# Antibody variants against a CZB domain-containing protein

Target, a CZB domain-containing protein from Pseudophaeobacter arcticus: MDLHFIDPRRVDKWSAPIAINFLVKLFETATPEVGPEWSVRIFASQMKLSTLPGVMIMSDTVFREEISEAIRAHGAWKYRLRTAAMKNETNLPVQDICRDDKCRFGKWLADISPNERNRERVNKIKTLHGDFHKNAGQVAQTIADGNSAEALAALDGSTFNKKSKELTAALMEWKVSG

Starting Fv (heavy chain H: and light chain L:, each numbered sequentially): VH: QVQLQESGPGLVKPSETLSLTCTVSGFSANDYGKHWVRQAPGKGLEWLGVILSEGITDYNTPFTSRLTISVDTSKNQFSLKLSSVTAADTAVYYCARLEDGGDFHWGQGTLVTVSS VL: EIVLTQSPDFQSVTPKEKVTITCRASQSVNTQLHWYQQKPDQSPKLLIKHAKTLLSGIPSRFSGSGSGTDFTLTINSLEAEDAATYYCQQNRVFPLTFGQGTKLEIK

Here is the predicted structure of the unmutated complex.
């Protein structure tokens, strides 16, 4: 780590990307067992970084990885629900599927502290994510009720596909713009 | 506005392959369940099969060995091929889109006659 | 496979009378049953979805009832243009199936 040019006591003179990069690299060496966003929260709390007020800092790499995993995981729900419908499976965890706070991305999203730059985007993502889970839960309930043909129609229909595409598009936009 | 239109030969010889194309507008041929249903003259409606998004197919049991449904995304079309036809395959063939509620939006239908 | 059996196969009816068509499923279809009207040389036309829901633009003289295995389409005051063949269709499970049809004619 090349720190001779960057003084950690002068954080008020750093751009936000530099400060985030420095703290994430520091946490990667100190707390490998916890996720990067957890490491940044723990570090900020323990180091009493009053010069980084109210900021949960995350590296660009960790951010991009979390968004990519969210896209993959939520895309996989269509495949999983289709498979369950084709098999006429009725033992689905509908209550978990319909909740946006039960998945990894939902928990990560709840821990994000929006800033002035990204507040509108974070709120949009939270709304689209909740809508996705509500729709996925409705399909799961349809399968659990034994209506597999209707569930397959819904998975390929305008409502489910629209909500899935809206969430994915918003996540891709967020990934690119930071 | 959603539209489906069948096209293809109206006459097919026995033992040959019946081939039909459904041209769609108002939606992508990659979306929705895309179905074929037929109706022999003076008879009822018979579901043949579906191609879902991502290309997954499900065919009615009597047709599993003879039926192929496929999608051509670049032309916004999906197609039916039924091999080894006989006079019993003479029918009006409908393409259809399955709506979110599980009801069909139908094409116009096209008569295919299987005869020497 | 779920077999749908309609009754009657054919009925000749005087205008303004009430017509009842039944559809019985070999297994429960819950409420996943649709009714279509088909006139000669035309595609089927959806009248009622999910047993009871009348589509926009369909005359209010049409109604549907039932759940499970027994379903009914009712035409409360038959009009001349209602002469057609009527089909029920189940959408609970693949393969999708239709009733054999009920042909209505005007006396």
């Amino acid at each position: 780590m090349d720190l001779h040019f960057i003084d950690p006591r002068r954080v008020d003179k750093w751009s936000a990307p530099i400060a985030i990069n420095f703290l994430v690299k520091l946490f990667e060496t100190a707390t490998p067992e916890v996720g990067p966003e957890w490491s940044v929260r723990i570090f900020a709390s323990q180091m009493k970084l009053s010069t980084l007020p109210g900021v949960m800092i995350m590296s660009d790499t960790v951010f991009r990885e979390e968004i990519s995993e969210a896209i993959r995981a939520h895309g996989a729900w269509k495949y999983r629900l289709r498979t369950a419908a084709m098999k006429n499976e009725t033992n689905l965890p509908v209550q978990d599927i319909c909740r946006d706070d039960k998945c990894r991305f939902g928990k990560w999203l709840a821990d994000i502290s929006p800033n002035e730059r990204n507040r509108e985007r974070v709120n949009k993502i939270k709304t689209l994510h909740g809508d996705f889970h509500k729709n996925a839960g409705q399909v799961a309930q349809t399968i659990a009720d034994g209506n597999s043909a209707e569930a397959l129609a819904a998975l390929d229909g305008s409502t489910f596909n629209k909500k899935s595409k809206e969430l994915t598009a918003a996540l891709m936009e967020w990934k690119v713009s930071g | 506005q959603v539209q489906l239109q069948e096209s293809g030969p109206g006459l097919v010889k026995p033992s040959e392959t019946l081939s039909l194309t459904c041209t769609v507008s108002g939606f992508s041929a990659n979306d929705y369940g895309k179905h074929w249903v037929r109706q022999a003259p003076g008879k009822g409606l018979e579901w043949l099969g579906v191609i879902l998004s991502e290309g997954i197919t499900d065919y009615n049991t009597p047709f599993t060995s003879r039926l192929t449904i496929s999608v051509d995304t670049s032309k916004n079309q999906f197609s039916l091929k039924l091999s080894s036809v006989t006079a019993a395959d003479t029918a009006v063939y409908y393409c259809a889109r399955l709506e979110d509620g599980g009801d069909f939006h139908w094409g116009q239908g096209t008569l295919v006659t299987v005869s020497s | 496979e779920i077999v749908l059996t309609q009754s009657p196969d054919f009925q000749s009816v005087t205008p303004k009378e009430k017509v009842t068509i039944t559809c019985r499923a070999s297994q429960s279809v819950n409420t996943q049953l649709h009714w279509y009207q088909q006139k000669p040389d035309q595609s089927p036309k959806l009248l009622i979805k999910h047993a009871k829901t009348l589509l926009s633009g369909i005359p209010s003289r049409f109604s549907g009832s039932g759940s499970g295995t027994d379903f009914t389409l009712t035409i409360n005051s038959l009009e001349a243009e209602d002469a057609a063949t009527y089909y029920c269709q189940q959408n609970r499970v693949f393969p999708l199936t239709f009733g054999q049809g009920t042909k209505l004619e005007i006396k």

All structures and binding outcomes here were predicted by modeling the antibody with its target, and none was measured.

## 1. H:L52E/L:R92T

H:Leu52 in CDR-H2 grazed the target's Arg82, Met86, Leu152 and Asp156 (target residues carry no prefix). L:Arg92 in CDR-L3 hydrogen-bonded to the Gly146 backbone, lay against Asn147 and paired its backbone with those of Ser148 and Ala149.

The design scored far below the starting Fv, which remained the incumbent. No reliable complex emerged. A carboxylate near Leu152 and Asp156 may have been unfavorable, or the arginine may have been missed.

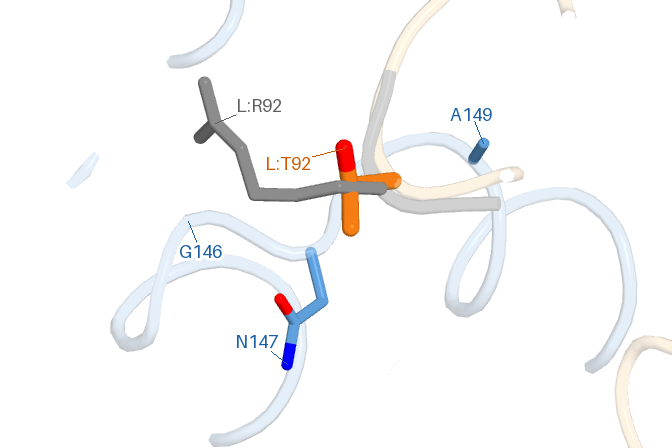
L:R92T laid onto the earlier design's pose near target Gly146, Asn147 and Ala149, with the old side chain gray, the new one orange and target residues blue. Each close-up shows one of several predicted models, with close polar atoms joined by dashes; the discussion ignores those that don't recur across predictions.

## 2. H:G33S

H:Gly33 in CDR-H1 made only glancing contact with Asp156.

The change was predicted to be helpful and was carried forward. Serine brushed Leu152, Ala153 and Asp156, while L:Asn91 lost its packing against Ala149. These contacts hardly explained the gain; a small side chain may have filled spare room or steadied the loop.

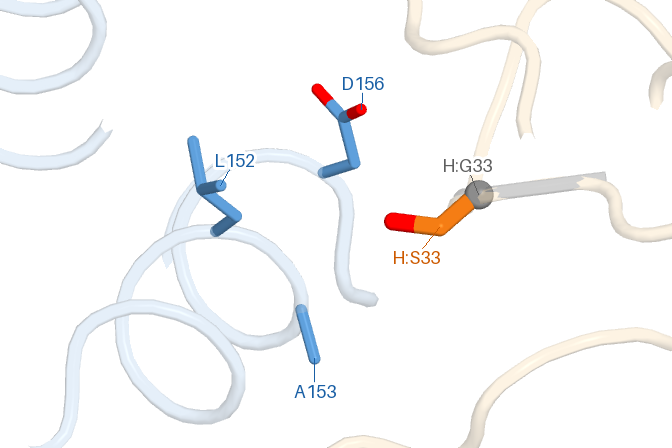
H:G33S beside target Leu152, Ala153 and Asp156.

## 3. L:R92Y/L:V93L

L:Arg92 engaged the stretch from Gly146 to Ala149, while its neighbor L:Val93 only skimmed Asn88, Gly146, Ser148 and Ala149.

In silico, the pair underperformed the incumbent by a wide margin and was dropped. The antibody could not be placed with confidence. Either change might have disturbed the backbone pairing between CDR-L3 and the target.

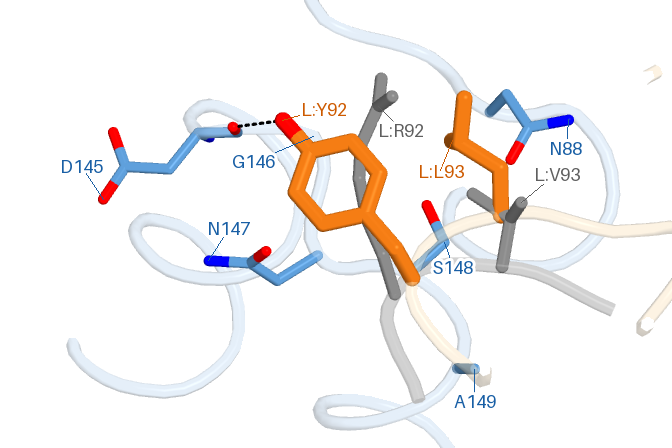
L:R92Y/L:V93L with target Asn88 and Asp145 through Ala149.

## 4. H:I56W

H:Ile56 in CDR-H2 rested against Arg82 on a target helix.

The design scored about level with the incumbent and was not adopted. Tryptophan leaned on Met86 instead, apparently trading one packing contact for another of similar worth.

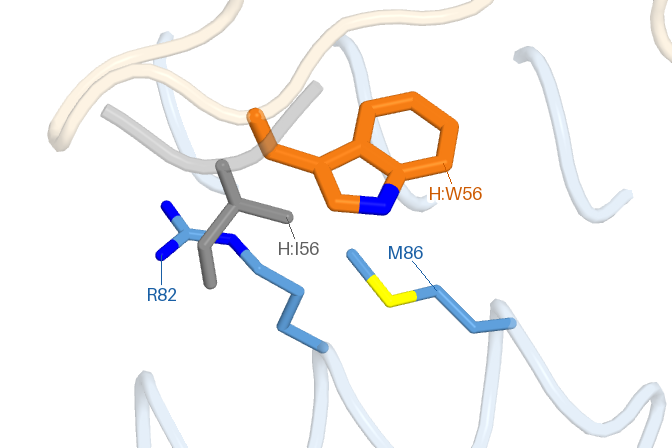
H:I56W near target Arg82 and Met86.

## 5. L:V93Y

L:Val93, lightly in touch with Asn88, Gly146, Ser148 and Ala149, was now changed alone.

Tyrosine was predicted to be very harmful, so valine stayed. With no dependable complex to inspect, the cause was uncertain, but the site may lack room for a larger side chain. That would also fit the leucine in design 3, without clearing L:R92Y of blame.

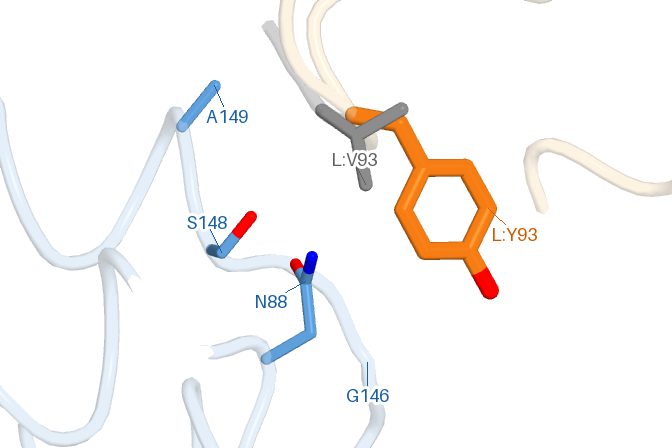
L:V93Y laid onto the earlier design's pose, near target Asn88, Gly146, Ser148 and Ala149.

## 6. L:N91M/L:R92K

L:Asn91 in CDR-L3 only just reached Ala149 and Glu150. L:Arg92 still held the Gly146 to Ala149 stretch.

This design outperformed the incumbent in silico and replaced it. Methionine packed against Ala149. Lysine gave up the hydrogen bond to Gly146 but lay along Gly146 and Asn147 and kept the backbone pairing. L:His50 also gained a hydrogen bond to Glu150. Methionine plausibly suited the alanine's nonpolar surface while lysine preserved a long, positive side chain, though neither change was tested alone.

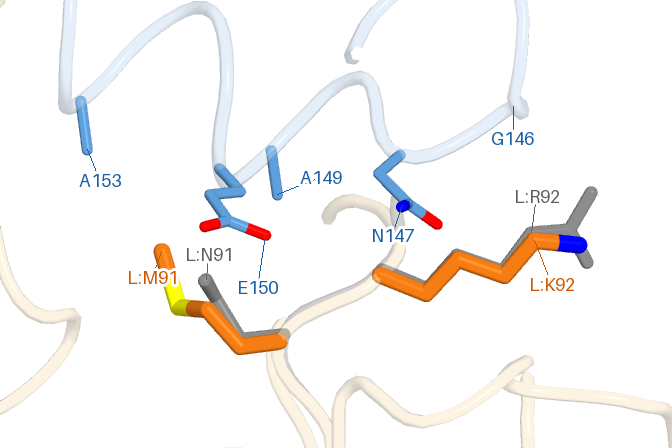
L:N91M/L:R92K with target Gly146, Asn147, Ala149, Glu150 and Ala153.

## 7. H:D31Q/H:D100N

H:Asp31 in CDR-H1 formed a salt bridge with Lys165. H:Asp100 in CDR-H3 sat against Gly157 and Ser158 and hydrogen-bonded to the backbones and side chains of Ser158 and Thr159.

Together the changes were predicted to be harmless, but the incumbent stood. The salt bridge disappeared, and asparagine kept only the Gly157 contact and a bond to Thr159. New hydrogen bonds from H:Glu99 to Ser158, and between the L:Met91 and Glu150 backbones, may have compensated.

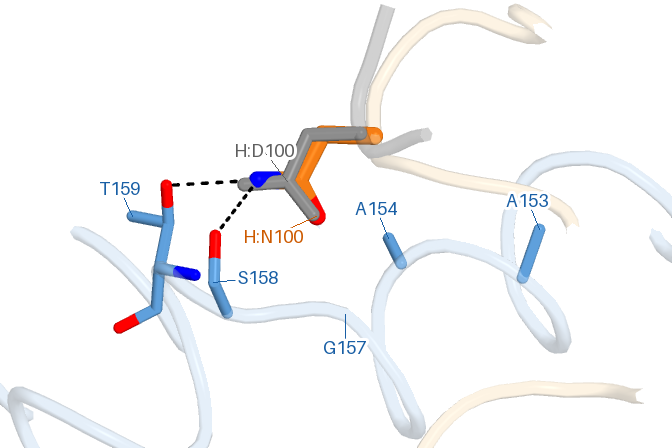
H:D100N among target Ala153, Ala154, Gly157, Ser158 and Thr159.

## 8. L:K52S

L:Lys52 in CDR-L2 had no lasting contact with the target.

The design roughly matched the incumbent in silico and was set aside. Serine made no steady contact either, so the position probably lay outside the interface.

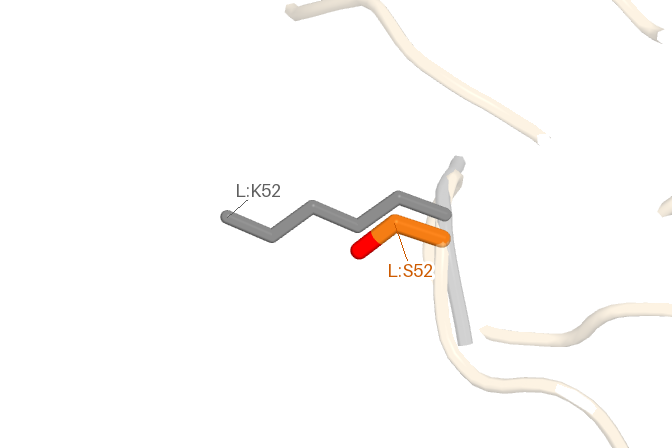
L:K52S, with no target residue close enough to draw.

## 9. H:L98Y

H:Leu98 in CDR-H3 lay against Ala153.

Tyrosine scored above the incumbent and was kept. It retained that contact and both packed against and hydrogen-bonded to Glu150, about a helical turn away. A ring tipped with a hydroxyl probably suited this pairing of alanine and glutamate. Nearby, H:Ser33 settled onto Ala153, and H:Glu99 gained a bond to the Ser158 side chain as H:Asp100 lost its own.

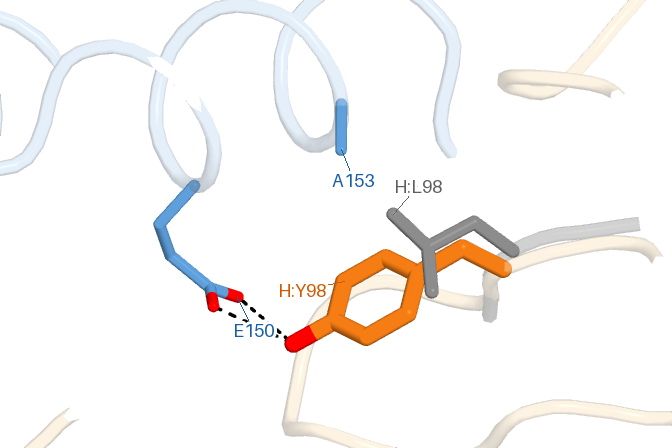
H:L98Y beside target Glu150 and Ala153.

## 10. H:I56V

H:Ile56 still leaned on Arg82.

The change was predicted to be neutral and was not retained. Valine kept the contact, and the H:Ser53 backbone gained a hydrogen bond to Arg82. Isoleucine's extra carbon seemed to contribute little.

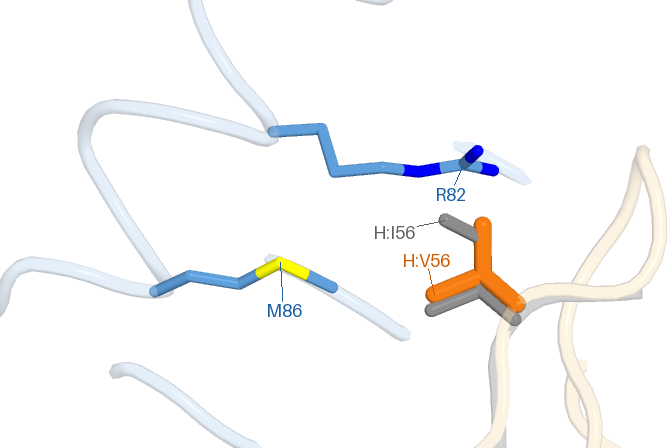
H:I56V near target Arg82 and Met86.

## 11. L:Q32M

L:Gln32 in CDR-L1 sat against Asn147 and hydrogen-bonded to Glu150.

Methionine scored about the same, leaving the incumbent in place. It packed against both residues without the hydrogen bond. The added packing may have offset the loss, particularly as Glu150 had other polar partners.

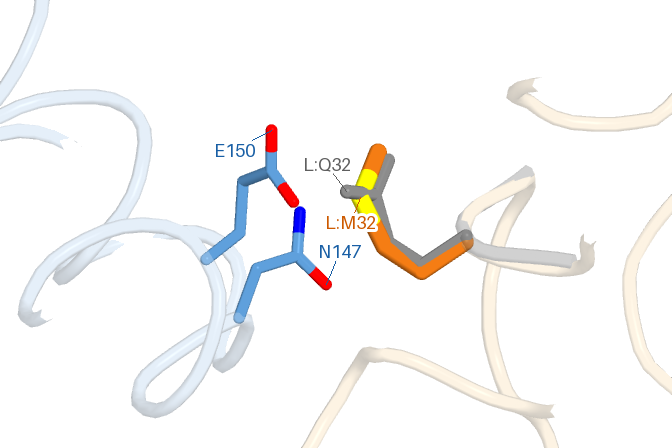
L:Q32M with target Asn147 and Glu150.

## 12. H:S33Q/H:D100E

H:Ser33 rested on Ala153. H:Asp100 contacted Ala154 and hydrogen-bonded to Thr159 and the Ser158 backbone.

The pair underperformed in silico and was discarded. Glutamine kept the Ala153 contact and bonded to the Ala149 backbone; glutamate lay against Ala153 and Ala154 without aspartate's hydrogen bonds. H:Asp58 gained contact with Met86 and H:Gly101 with Glu150, but H:Tyr32 lost its packing against Gly157 and Ser158, and L:Gln32 its bond to Glu150. One or both longer side chains may have pushed the heavy chain off the region around Gly157.

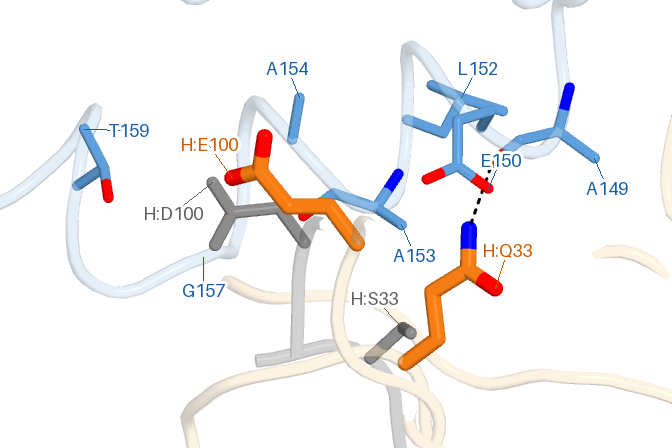
H:S33Q/H:D100E with target Ala149, Glu150, Leu152, Ala153, Ala154, Gly157 and Thr159.

## 13. H:Y32D/L:Q32L

H:Tyr32 in CDR-H1 covered Gly157 and Ser158 and bonded backbone to backbone with Asp156. L:Gln32 touched Asn147 and hydrogen-bonded to Glu150.

This design scored below the incumbent and was not kept. Aspartate retained only the backbone bond, while leucine packed against Asn147 and Glu150. H:Glu54 lost its hold on Tyr79 and H:Glu99 its bond to Ser158, although L:Lys92 gained a bond to the Gly146 backbone. Because methionine had been tolerated with the same contacts as leucine, the likelier cause was replacing the tyrosine ring with a negative charge near Asp156.

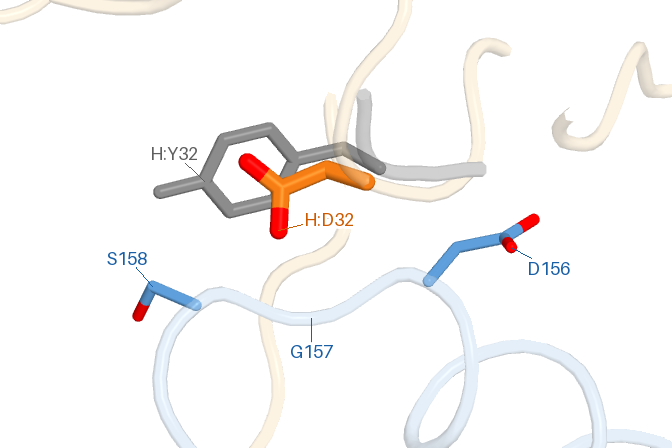
H:Y32D beside target Asp156, Gly157 and Ser158.

## 14. H:E54F

H:Glu54 in CDR-H2 formed a salt bridge with Arg82 and met Tyr79 through packing and a hydrogen bond.

Phenylalanine was predicted to be harmless but no improvement, and glutamate stayed. The ring merely grazed Lys78 and Arg82, while H:Ser53 lost its bond to Lys78 and gained a backbone bond to Arg82. The contacts did not explain why these losses cost so little.

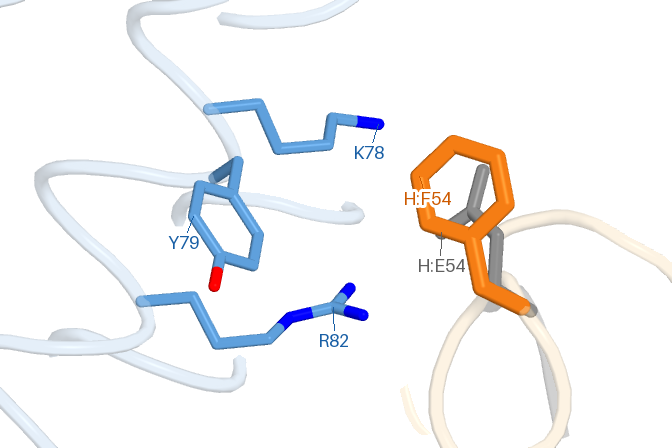
H:E54F near target Lys78, Tyr79 and Arg82.

## The final design and what the predictions favor

Design 9 was the best overall. Carrying H:G33S/H:L98Y/L:N91M/L:R92K, it scored far above the start and had a confidently modeled interface.

Final sequence: VH: QVQLQESGPGLVKPSETLSLTCTVSGFSANDYSKHWVRQAPGKGLEWLGVILSEGITDYNTPFTSRLTISVDTSKNQFSLKLSSVTAADTAVYYCARYEDGGDFHWGQGTLVTVSS VL: EIVLTQSPDFQSVTPKEKVTITCRASQSVNTQLHWYQQKPDQSPKLLIKHAKTLLSGIPSRFSGSGSGTDFTLTINSLEAEDAATYYCQQMKVFPLTFGQGTKLEIK

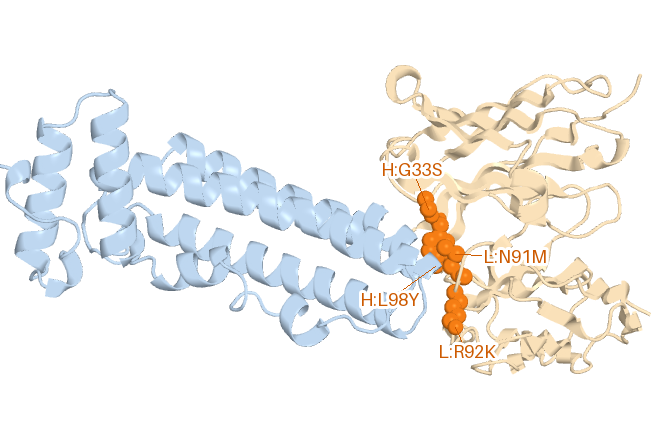
The whole final complex, with the target pale blue, the binder pale orange and side chains that differ from the start as orange spheres.

The predictions favor a binder that follows the target from Gly146 to Thr159, anchored by backbone hydrogen bonds from L:Met91, L:Lys92 and H:Tyr32. They favor tyrosine at H:98 to span Glu150 and Ala153, a small serine at H:33, and nonpolar methionine at L:91 together with a long, positive side chain at L:92. The ring at H:32 and a short hydrogen-bonding side chain at H:100 appear worth keeping, though both were changed only in pairs. Polar H:Ser53 and L:Asn30 and aromatic L:Phe94 also support the modeled interface but were never varied.

Positions H:31, H:54, H:56, L:32 and L:52 each accepted a change without predicted gain, even where a salt bridge was lost. The clearest thing to avoid is bulk at L:93. On the weaker evidence of paired changes, the predictions also disfavor acidic residues at H:32 or H:52, threonine or tyrosine at L:92, and lengthening H:33 and H:100 together.